Student: The target is a peroxiredoxin-like family protein from uncultured Clostridium sp., and the binder is a nanobody. The site looks awkward. Greasy target residues such as F26, L90, I123 and F156 sit among charged ones such as K17, K81 and E118, so a binder has to cover the grease without leaving charges badly matched. These are the sequences, numbered straight along each chain.
Target: MSLTKKLEILASQSKEKMPEETLKTFMAFTQELKNSDIEKNALKIGDKAPKFSLKNAYGKVISSDELLKDGPLVINFYRGKWCPYCNLELQEYAARVNEIKALGANFVAISPELPDNEVSSDIAFEILSDTENRLAKLFKIAFELNTEVKELYTKFGFDLTVKNGYDKFELPVPATYIIDKDYNIKLSFVNVDYTKRLDINDVIKELENLKK
Starting nanobody: QVQLQESGGGLVQAGGSLTLSCAVSGLTDSIKIVGWFRQAPGKEREFVAAINWKLGFKYYTDSVKGRFTISRDNAKNTVFLQMNSLKPEDTAVYYCAAAKELLEPFMYRPENFDYWGQGTQVTVSS

Here is the predicted structure of the unmutated complex.
């Protein structure tokens, strides 16, 4: 079963179980983001990606130059380990990252969460902390939650500012990029609907095309 | 098809510590989340902590943040709740629960969990 299909099932199940007012609040904010042109303004194919150096889960600094040493880099921006769609996406990449590496590419996952997270050591790719969304801002994919969503999360005991060590309720739009060794963006997927992610099969197809 | 058995409850003085265990058996590949709920006398069952079964991501309710730690021993299919700095307000029956699906943060509610243990009593004396 593809990542796309698994995400569709998860989204459908979640929406059936979600209180109606909660669902309306998230849907309204998604529409607000669609109207904000953030997808239109995000970095895309033909742009240069910025260089970066970010801490991994254990506090070690990892550079984009090192990640690109042997070939293209797949960059996956996600919201955090608290997000079930991000969980599912990371599980699927963990199961398939060797296919990416067999095509001469590397994979990295990036979120605003602080480095001292408790991610499984079985993950065979770097997970990097983009503190204060500094890199996401350069990709033009960072946004702040509206008042209604902030209040909803606070009511349920979910404090994004504690998880990210930053006093704004700010997140990246979930996004997947492929960049080459010259920092040219070869693939971009940016979707304000946080339940949507690029299928790993499409990542593999693009990496195959780049080897031609 | 999934069975959950709690252990480790008991009586403890305020400021003390307890470790709860949840043995998970049966079709364990079908579960995505294991967590702990608690129910104080006269109150509704409330979420305490959860762990993602595959990746080990952890989630806590605010009132236990910094005091409780959830963990998993993959070799034994056992989930632990380490409870430190216990308060009389932590007195409750603690239930282990498992869900077949990943959940949004606000969906950590009893109706969204598919399997339940029978509970273990924790009593914190002042």
């Amino acid at each position: 079963m593809s990542l796309t299909k698994k995400l569709e099932i998860l989204a459908s199940q979640s929406k059936e179980k979600m209180p109606e007012e909660t669902l309306k609040t998230f849907m309204a904010f998604t529409q607000e983001l669609k109207n904000s042109d953030i997808e239109k303004n995000a970095l895309k194919i033909g742009d240069k990606a910025p260089k970066f150096s970010l801490k991994n889960a254990y506090g070690k600094v990892i550079s984009s130059d090192e990640l690109l040493k042997d070939g293209p880099l797949v960059i996956n921006f996600y919201r955090g380990k608290w997000c079930p769609y991000c969980n599912l996406e990371l599980q699927e990449y963990a199961a398939r990252v060797n296919e990416i590496k067999a095509l001469g590419a590397n994979f990295v996952a990036i979120s605003p969460e602080l480095p001292d997270n408790e991610v499984s050591s079985d993950i065979a790719f770097e997970i990097l902390s983009d503190t204060e969304n500094r890199l996401a801002k350069l990709f033009k994919i960072a946004f702040e939650l509206n008042t209604e969503v902030k209040e909803l999360y606070t009511k349920f005991g979910f404090d994004l500012t504690v998880k990210n060590g930053y006093d704004k309720f700010e997140l990246p739009v979930p996004a997947t990029y492929i960049i080459d060794k010259d920092y040219n963006i070869k693939l971009s997927f940016v979707n304000v609907d946080y339940t949507k992610r690029l299928d790993i099969n499409d990542v593999i197809k693009e990496l195959e095309n780049l080897k031609k | 098809q999934v069975q959950l058995q709690e252990s480790g409850g008991g009586l403890v003085q305020a400021g003390g510590s307890l470790t709860l265990s949840c043995a998970v058996s049966g079709l364990t590949d079908s579960i995505k989340i294991v967590g702990w709920f608690r129910q104080a006398p006269g109150k509704e069952r409330e979420f305490v902590a959860a762990i993602n079964w595959k990746l080990g991501f952890k989630y806590y309710t605010d009132s236990v943040k910094g005091r409780f730690t959830i963990s998993r021993d993959n070799a034994k299919n056992t989930v632990f709740l380490q409870m430190n700095s216990l308060k009389p307000e932590d007195t409750a029956v603690y239930y282990c629960a498992a869900a077949k699906e990943l959940l949004e943060p606000f969906m950590y509610r009893p109706e969204n969990f598919d399997y339940w243990g029978q509970g273990t009593q924790v009593t914190v004396s002042s």

Tutor: That is the puzzle. Keep in mind that the structures and the binding outcomes here are all computed, not measured, so each result is a prediction. The starting design is our first baseline, and each mutation is judged against the baseline of its round.

Student: Start with F106L. F106 is in CDR3 and touches target M18, T22, F26 and F156. What does leucine do there?

Tutor: F106L is predicted to bind about as well as the baseline, which stays as it is. L106 still reaches target F26 and F156, and adds L152 and Y153. Probably one greasy side chain can stand in for another in this pocket.

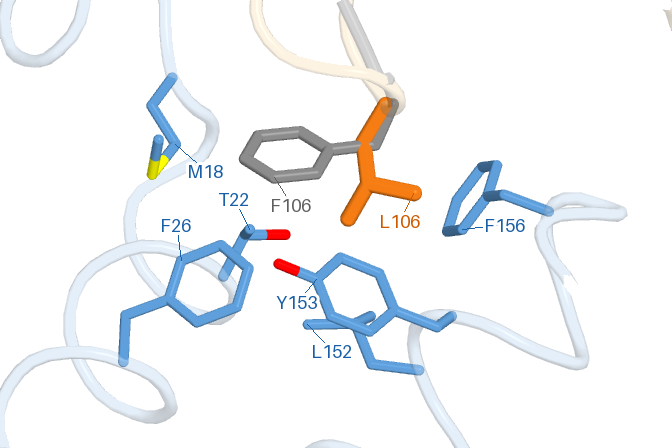
Close-up of F106L, with the old side chain in gray, the new one in orange and target residues M18, T22, F26, L152, Y153 and F156 in blue. The close-ups each come from a single predicted structure, whose polar contacts are dashed; the text goes by what most predictions agree on, which may be fewer bonds.

Student: Next door in CDR3, M107 lies against target K17. What about M107A?

Tutor: The prediction is worse binding, so M107A is dropped. A107 has no steady contact with the target, and binder E104 swaps its hydrogen bond to target Y194 for one to S14. Alanine is likely just too short to cover K17.

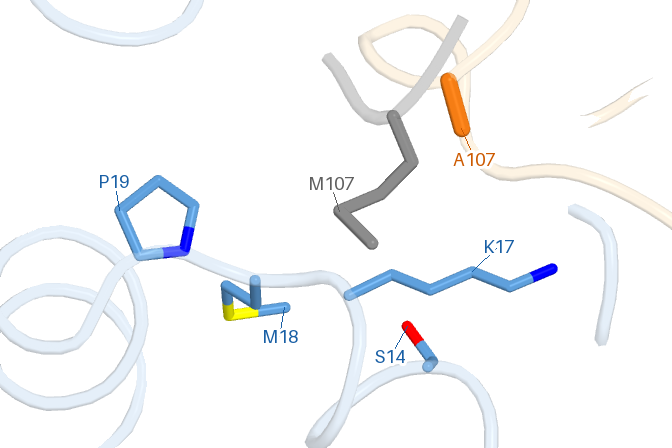
Close-up of M107A with target residues S14, K17, M18 and P19.

Student: Now CDR2. F57 touches target K81, N87 and L90, and F57G strips that side chain away.

Tutor: Yet F57G is predicted to bind about equally well, and the baseline is unchanged. G57 keeps only a faint contact with target K81. Nearby, binder L55 picks up target N87, and the backbone of K58 hydrogen-bonds to target K163. Those gains may offset the loss.

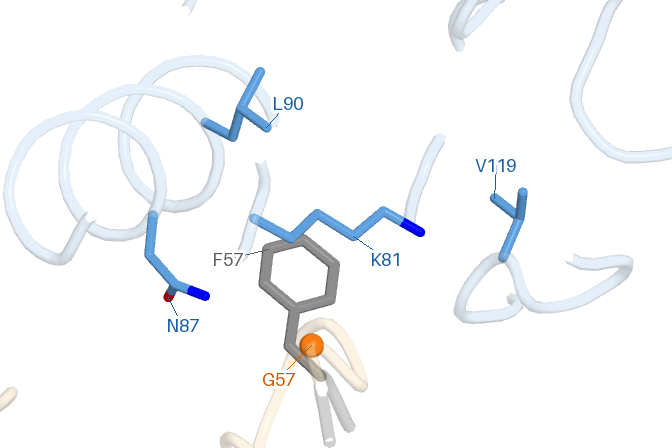
Close-up of F57G with target residues K81, N87, L90 and V119.

Student: Back to position 106, where the baseline still has phenylalanine against target M18, T22, F26 and F156. What about F106R?

Tutor: This one is predicted to bind worse, and it isn't kept. R106 holds on to F156 alone among those four, and binder E101 and E104 lose their contacts with target Q13 and Y194. A charged side chain is probably a poor match for such a greasy pocket, whereas leucine suited it.

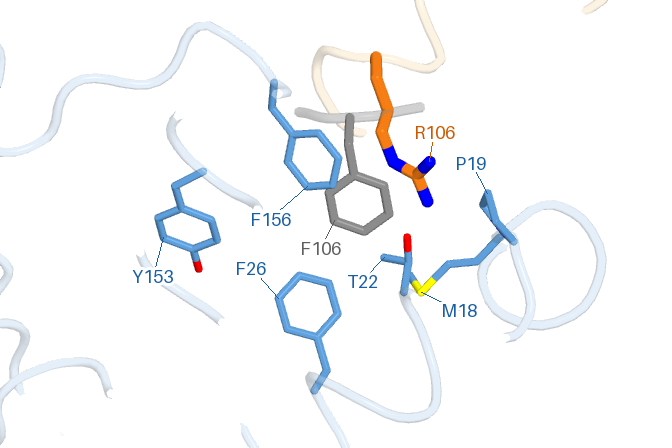
Close-up of F106R with target residues M18, P19, T22, F26, Y153 and F156.

Student: L55 in CDR2 sits against target L90, Q91 and I123. Does L55W change much?

Tutor: Little, it seems: predicted binding is level with the baseline, which carries on. W55 keeps all three contacts and adds target A94. Meanwhile binder K54 loses Q91 and F57 loses L90, so the larger ring's gain may be cancelled by its neighbors' losses.

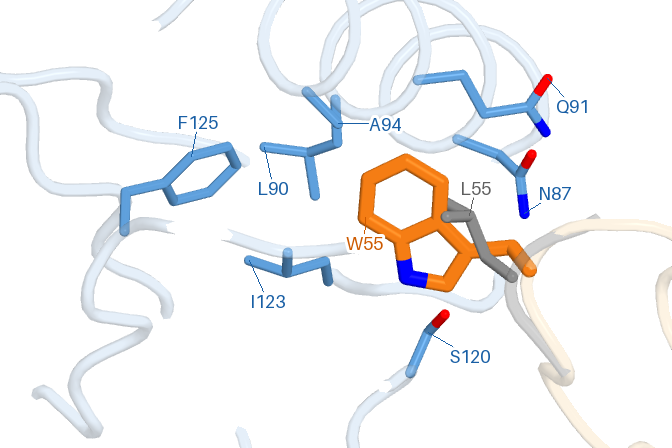
Close-up of L55W with target residues N87, L90, Q91, A94, S120, I123 and F125.

Student: And a tryptophan at 57 instead? F57W would replace the ring that meets target K81, N87 and L90.

Tutor: F57W is also predicted to be on a par with the baseline, so nothing changes. W57 touches the same three target residues. One large aromatic probably does the work of the other.

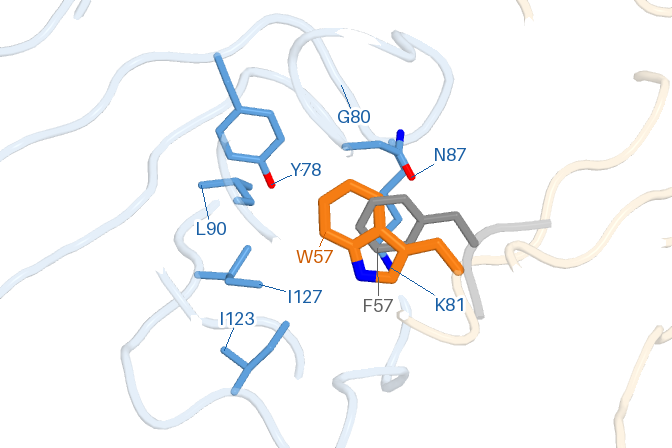
Close-up of F57W with target residues Y78, G80, K81, N87, L90, I123 and I127.

Student: Then F57S, a small polar residue in place of that same phenylalanine?

Tutor: F57S is predicted to bind worse and is set aside. S57 still touches target K81 and gains a hydrogen bond to N87, but contact with L90 is lost, both here and from binder L55. The contacts don't really explain the result, since glycine gives up even more at position 57 and holds level.

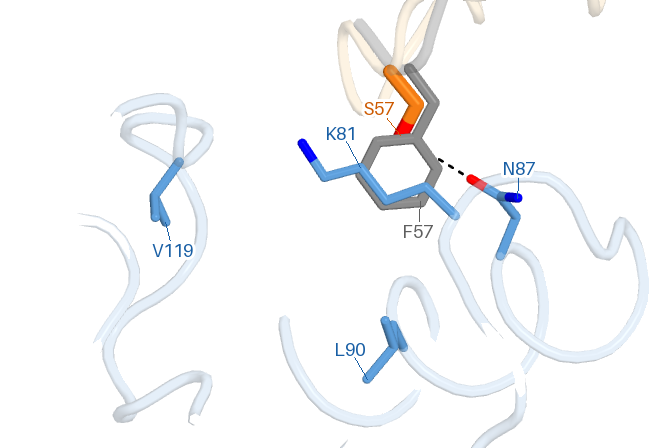
Close-up of F57S with target residues K81, N87, L90 and V119.

Student: L55R puts a positive charge where leucine meets target L90, Q91 and I123. How does it fare?

Tutor: It is predicted to bind worse than the baseline, which stays. R55 keeps Q91 but loses L90 and I123, while binder F57 loses L90 and Y59 loses target F158. The likely reason is that a charged side chain covers greasy residues less well than leucine or tryptophan.

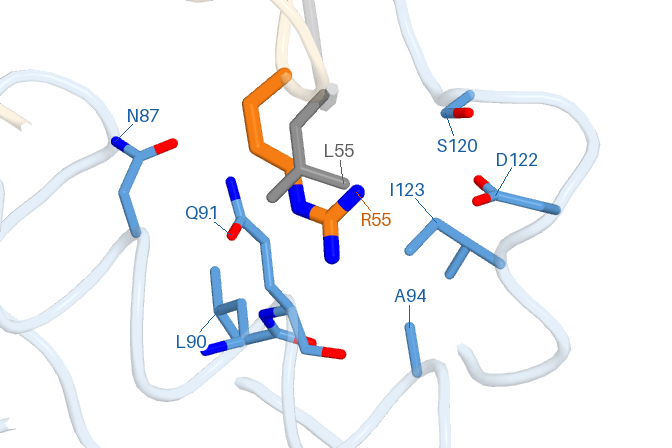
Close-up of L55R with target residues N87, L90, Q91, A94, S120, D122 and I123.

Student: Try a negative charge at 57, then: F57E, again replacing the ring on target K81, N87 and L90.

Tutor: No clear change is predicted, and the baseline stands. E57 forms salt bridges with target K81 and K163, but it also sits near target E113 and D116, which carry its own charge. Attraction and repulsion may roughly cancel.

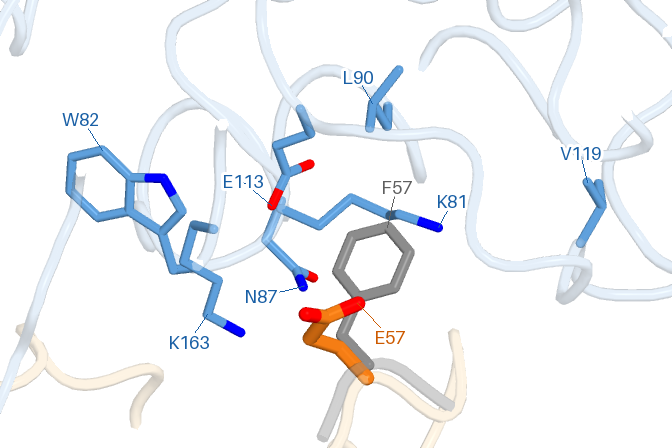
Close-up of F57E with target residues K81, W82, N87, L90, E113, V119 and K163.

Student: E101 in CDR3 rests against target Q13. What happens with E101H?

Tutor: E101H is predicted to bind much as before, so it isn't carried forward. H101 stays against Q13 and adds a hydrogen bond to it. Histidine is polar too, which probably lets it fill the same role.

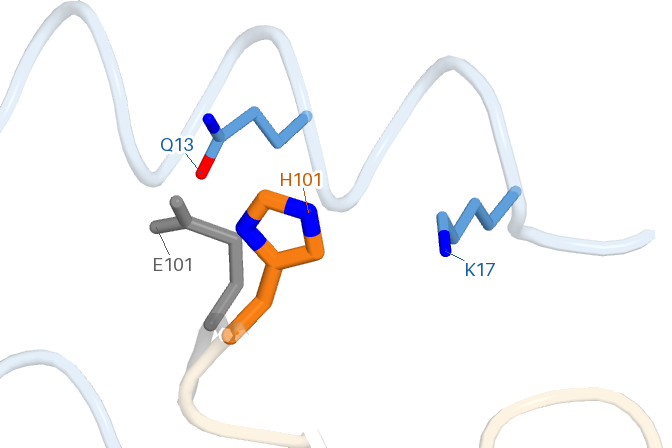
Close-up of E101H with target residues Q13 and K17.

Student: N112G is further along CDR3, and N112 makes only a glancing contact with target K17. Can it matter?

Tutor: Here the prediction is better binding, and N112G becomes part of the new baseline. G112 itself has no steady target contact. Instead the whole pose shifts: binder Y59 now hydrogen-bonds to the backbone of target K81, as does the backbone of K58, while F57 loses N87 and E101 loses Q13. The effect is presumably indirect, perhaps through glycine's flexibility, but the contacts don't settle it.

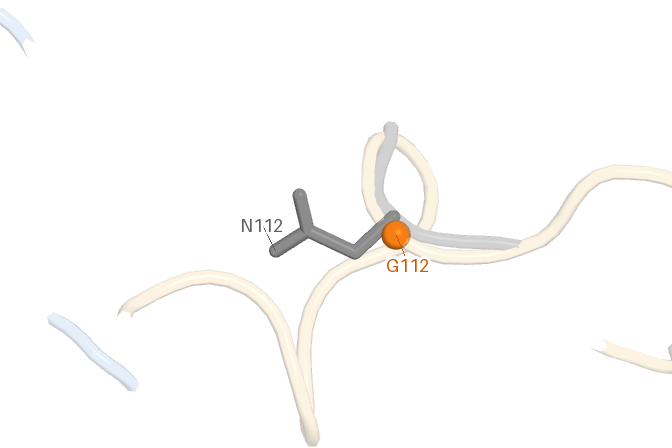
Close-up of N112G, with the old binder laid onto the new pose and no target residue near enough to be drawn.

Student: In this new baseline, E101 touches target L10. What does E101R do?

Tutor: E101R is predicted to bind worse, so the N112G design remains the baseline. R101 lies against target K17, and the pose shifts again, costing the K58 and Y59 contacts with K81. Two positive charges side by side probably repel.

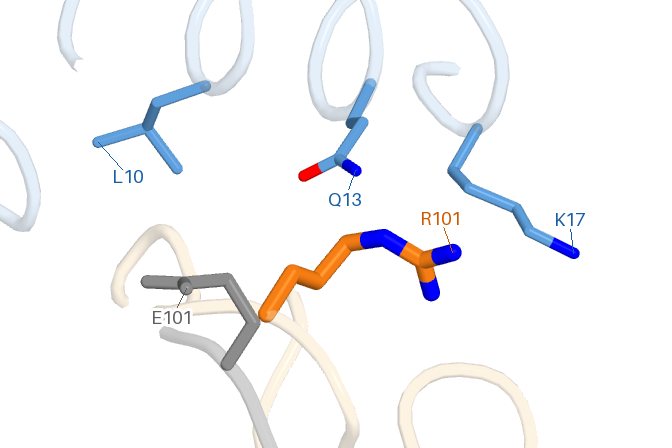
Close-up of E101R with target residues L10, Q13 and K17.

Student: E104 looks busy now. It touches target M18, F26 and Y194, hydrogen-bonds to Y194, and its backbone hydrogen-bonds to S14. What if it becomes E104V?

Tutor: Worse binding is predicted, and E104V is not kept. V104 meets target W82 and P84 instead, and both hydrogen bonds disappear. Valine's side chain can't form hydrogen bonds, which may be part of the cost.

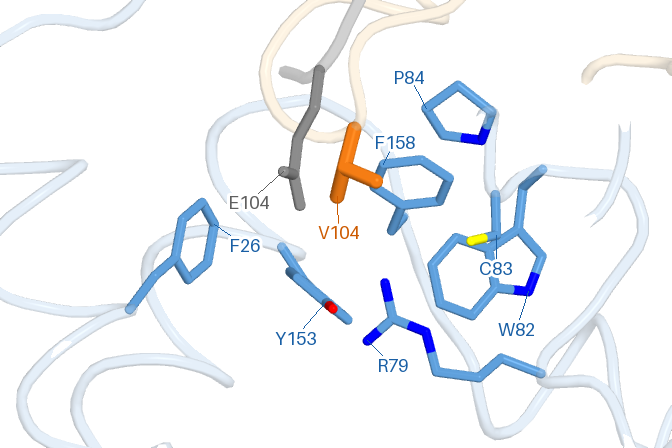
Close-up of E104V with target residues F26, R79, W82, C83, P84, Y153 and F158.

Student: Would a longer greasy side chain do better? E104M replaces the same glutamate, with the same contacts to target S14, M18, F26 and Y194.

Tutor: E104M is predicted to bind worse as well, and the baseline holds. M104 only grazes target K17 and P84, and binder E101 loses L10. Extra length doesn't restore what glutamate provided, which fits a need for a polar group here.

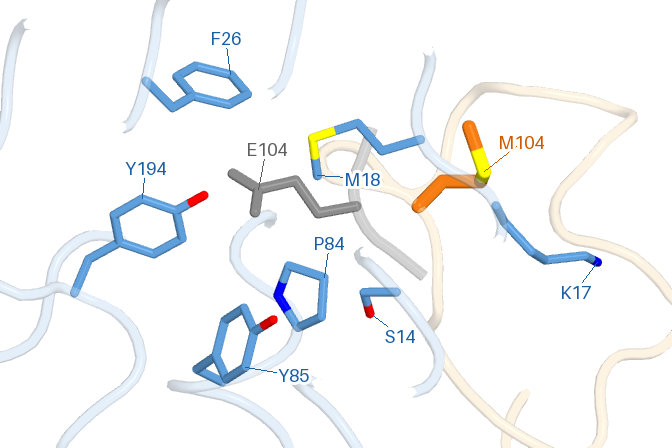
Close-up of E104M with target residues S14, K17, M18, F26, P84, Y85 and Y194.

Student: L102 in CDR3 touches target P84 and N87. What about L102F?

Tutor: L102F is predicted to bind better, and it joins N112G in the baseline. F102 keeps P84 and N87 and adds target L88. Around it, binder L55 regains I123 and E101 returns to Q13, though E104 loses its backbone hydrogen bond to S14. The bigger aromatic ring probably covers more of this greasy patch.

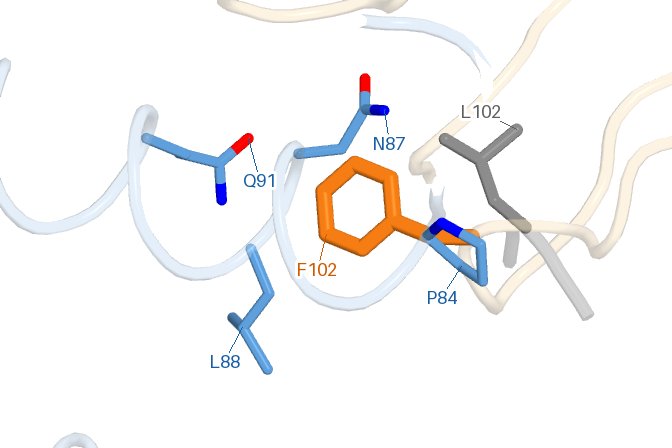
Close-up of L102F with target residues P84, N87, L88 and Q91.

Student: So which design comes out on top?

Tutor: The one carrying N112G + L102F, which is predicted to bind far better than the starting design.
Final nanobody: QVQLQESGGGLVQAGGSLTLSCAVSGLTDSIKIVGWFRQAPGKEREFVAAINWKLGFKYYTDSVKGRFTISRDNAKNTVFLQMNSLKPEDTAVYYCAAAKEFLEPFMYRPEGFDYWGQGTQVTVSS

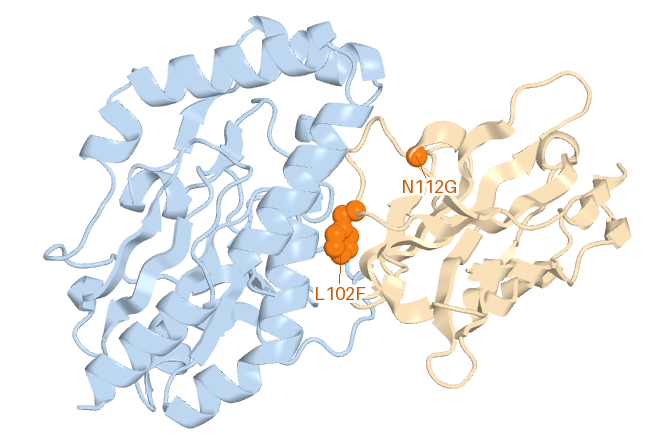
The whole final complex, with the target in pale blue, the binder in pale orange and the side chains that differ from the start as orange spheres.

Student: What does this target want from a binder, then?

Tutor: The predictions favor a greasy CDR3 side chain at 106, facing target M18, T22 and F156; phenylalanine and leucine serve about equally, and arginine doesn't. Position 102 favors a large aromatic against P84, N87 and L88. Position 107 wants more length than alanine offers, to cover K17.

In CDR2, position 55 suits leucine or tryptophan over L90, Q91 and I123, and arginine is best avoided. Position 57 is tolerant but follows no simple rule: tryptophan, glycine and glutamate hold level, while serine does worse.

Polar residues matter too. Glutamate at 104 is favored over valine and methionine, and in the final model it hydrogen-bonds to S14. At 101, glutamate or histidine suits Q13, while arginine brings a positive charge up to K17. N112G seems to help through the pose, for reasons the contacts leave open. N52, Y59 and P105 also touch the target in the final model, but no mutation tests them, so their importance remains a guess.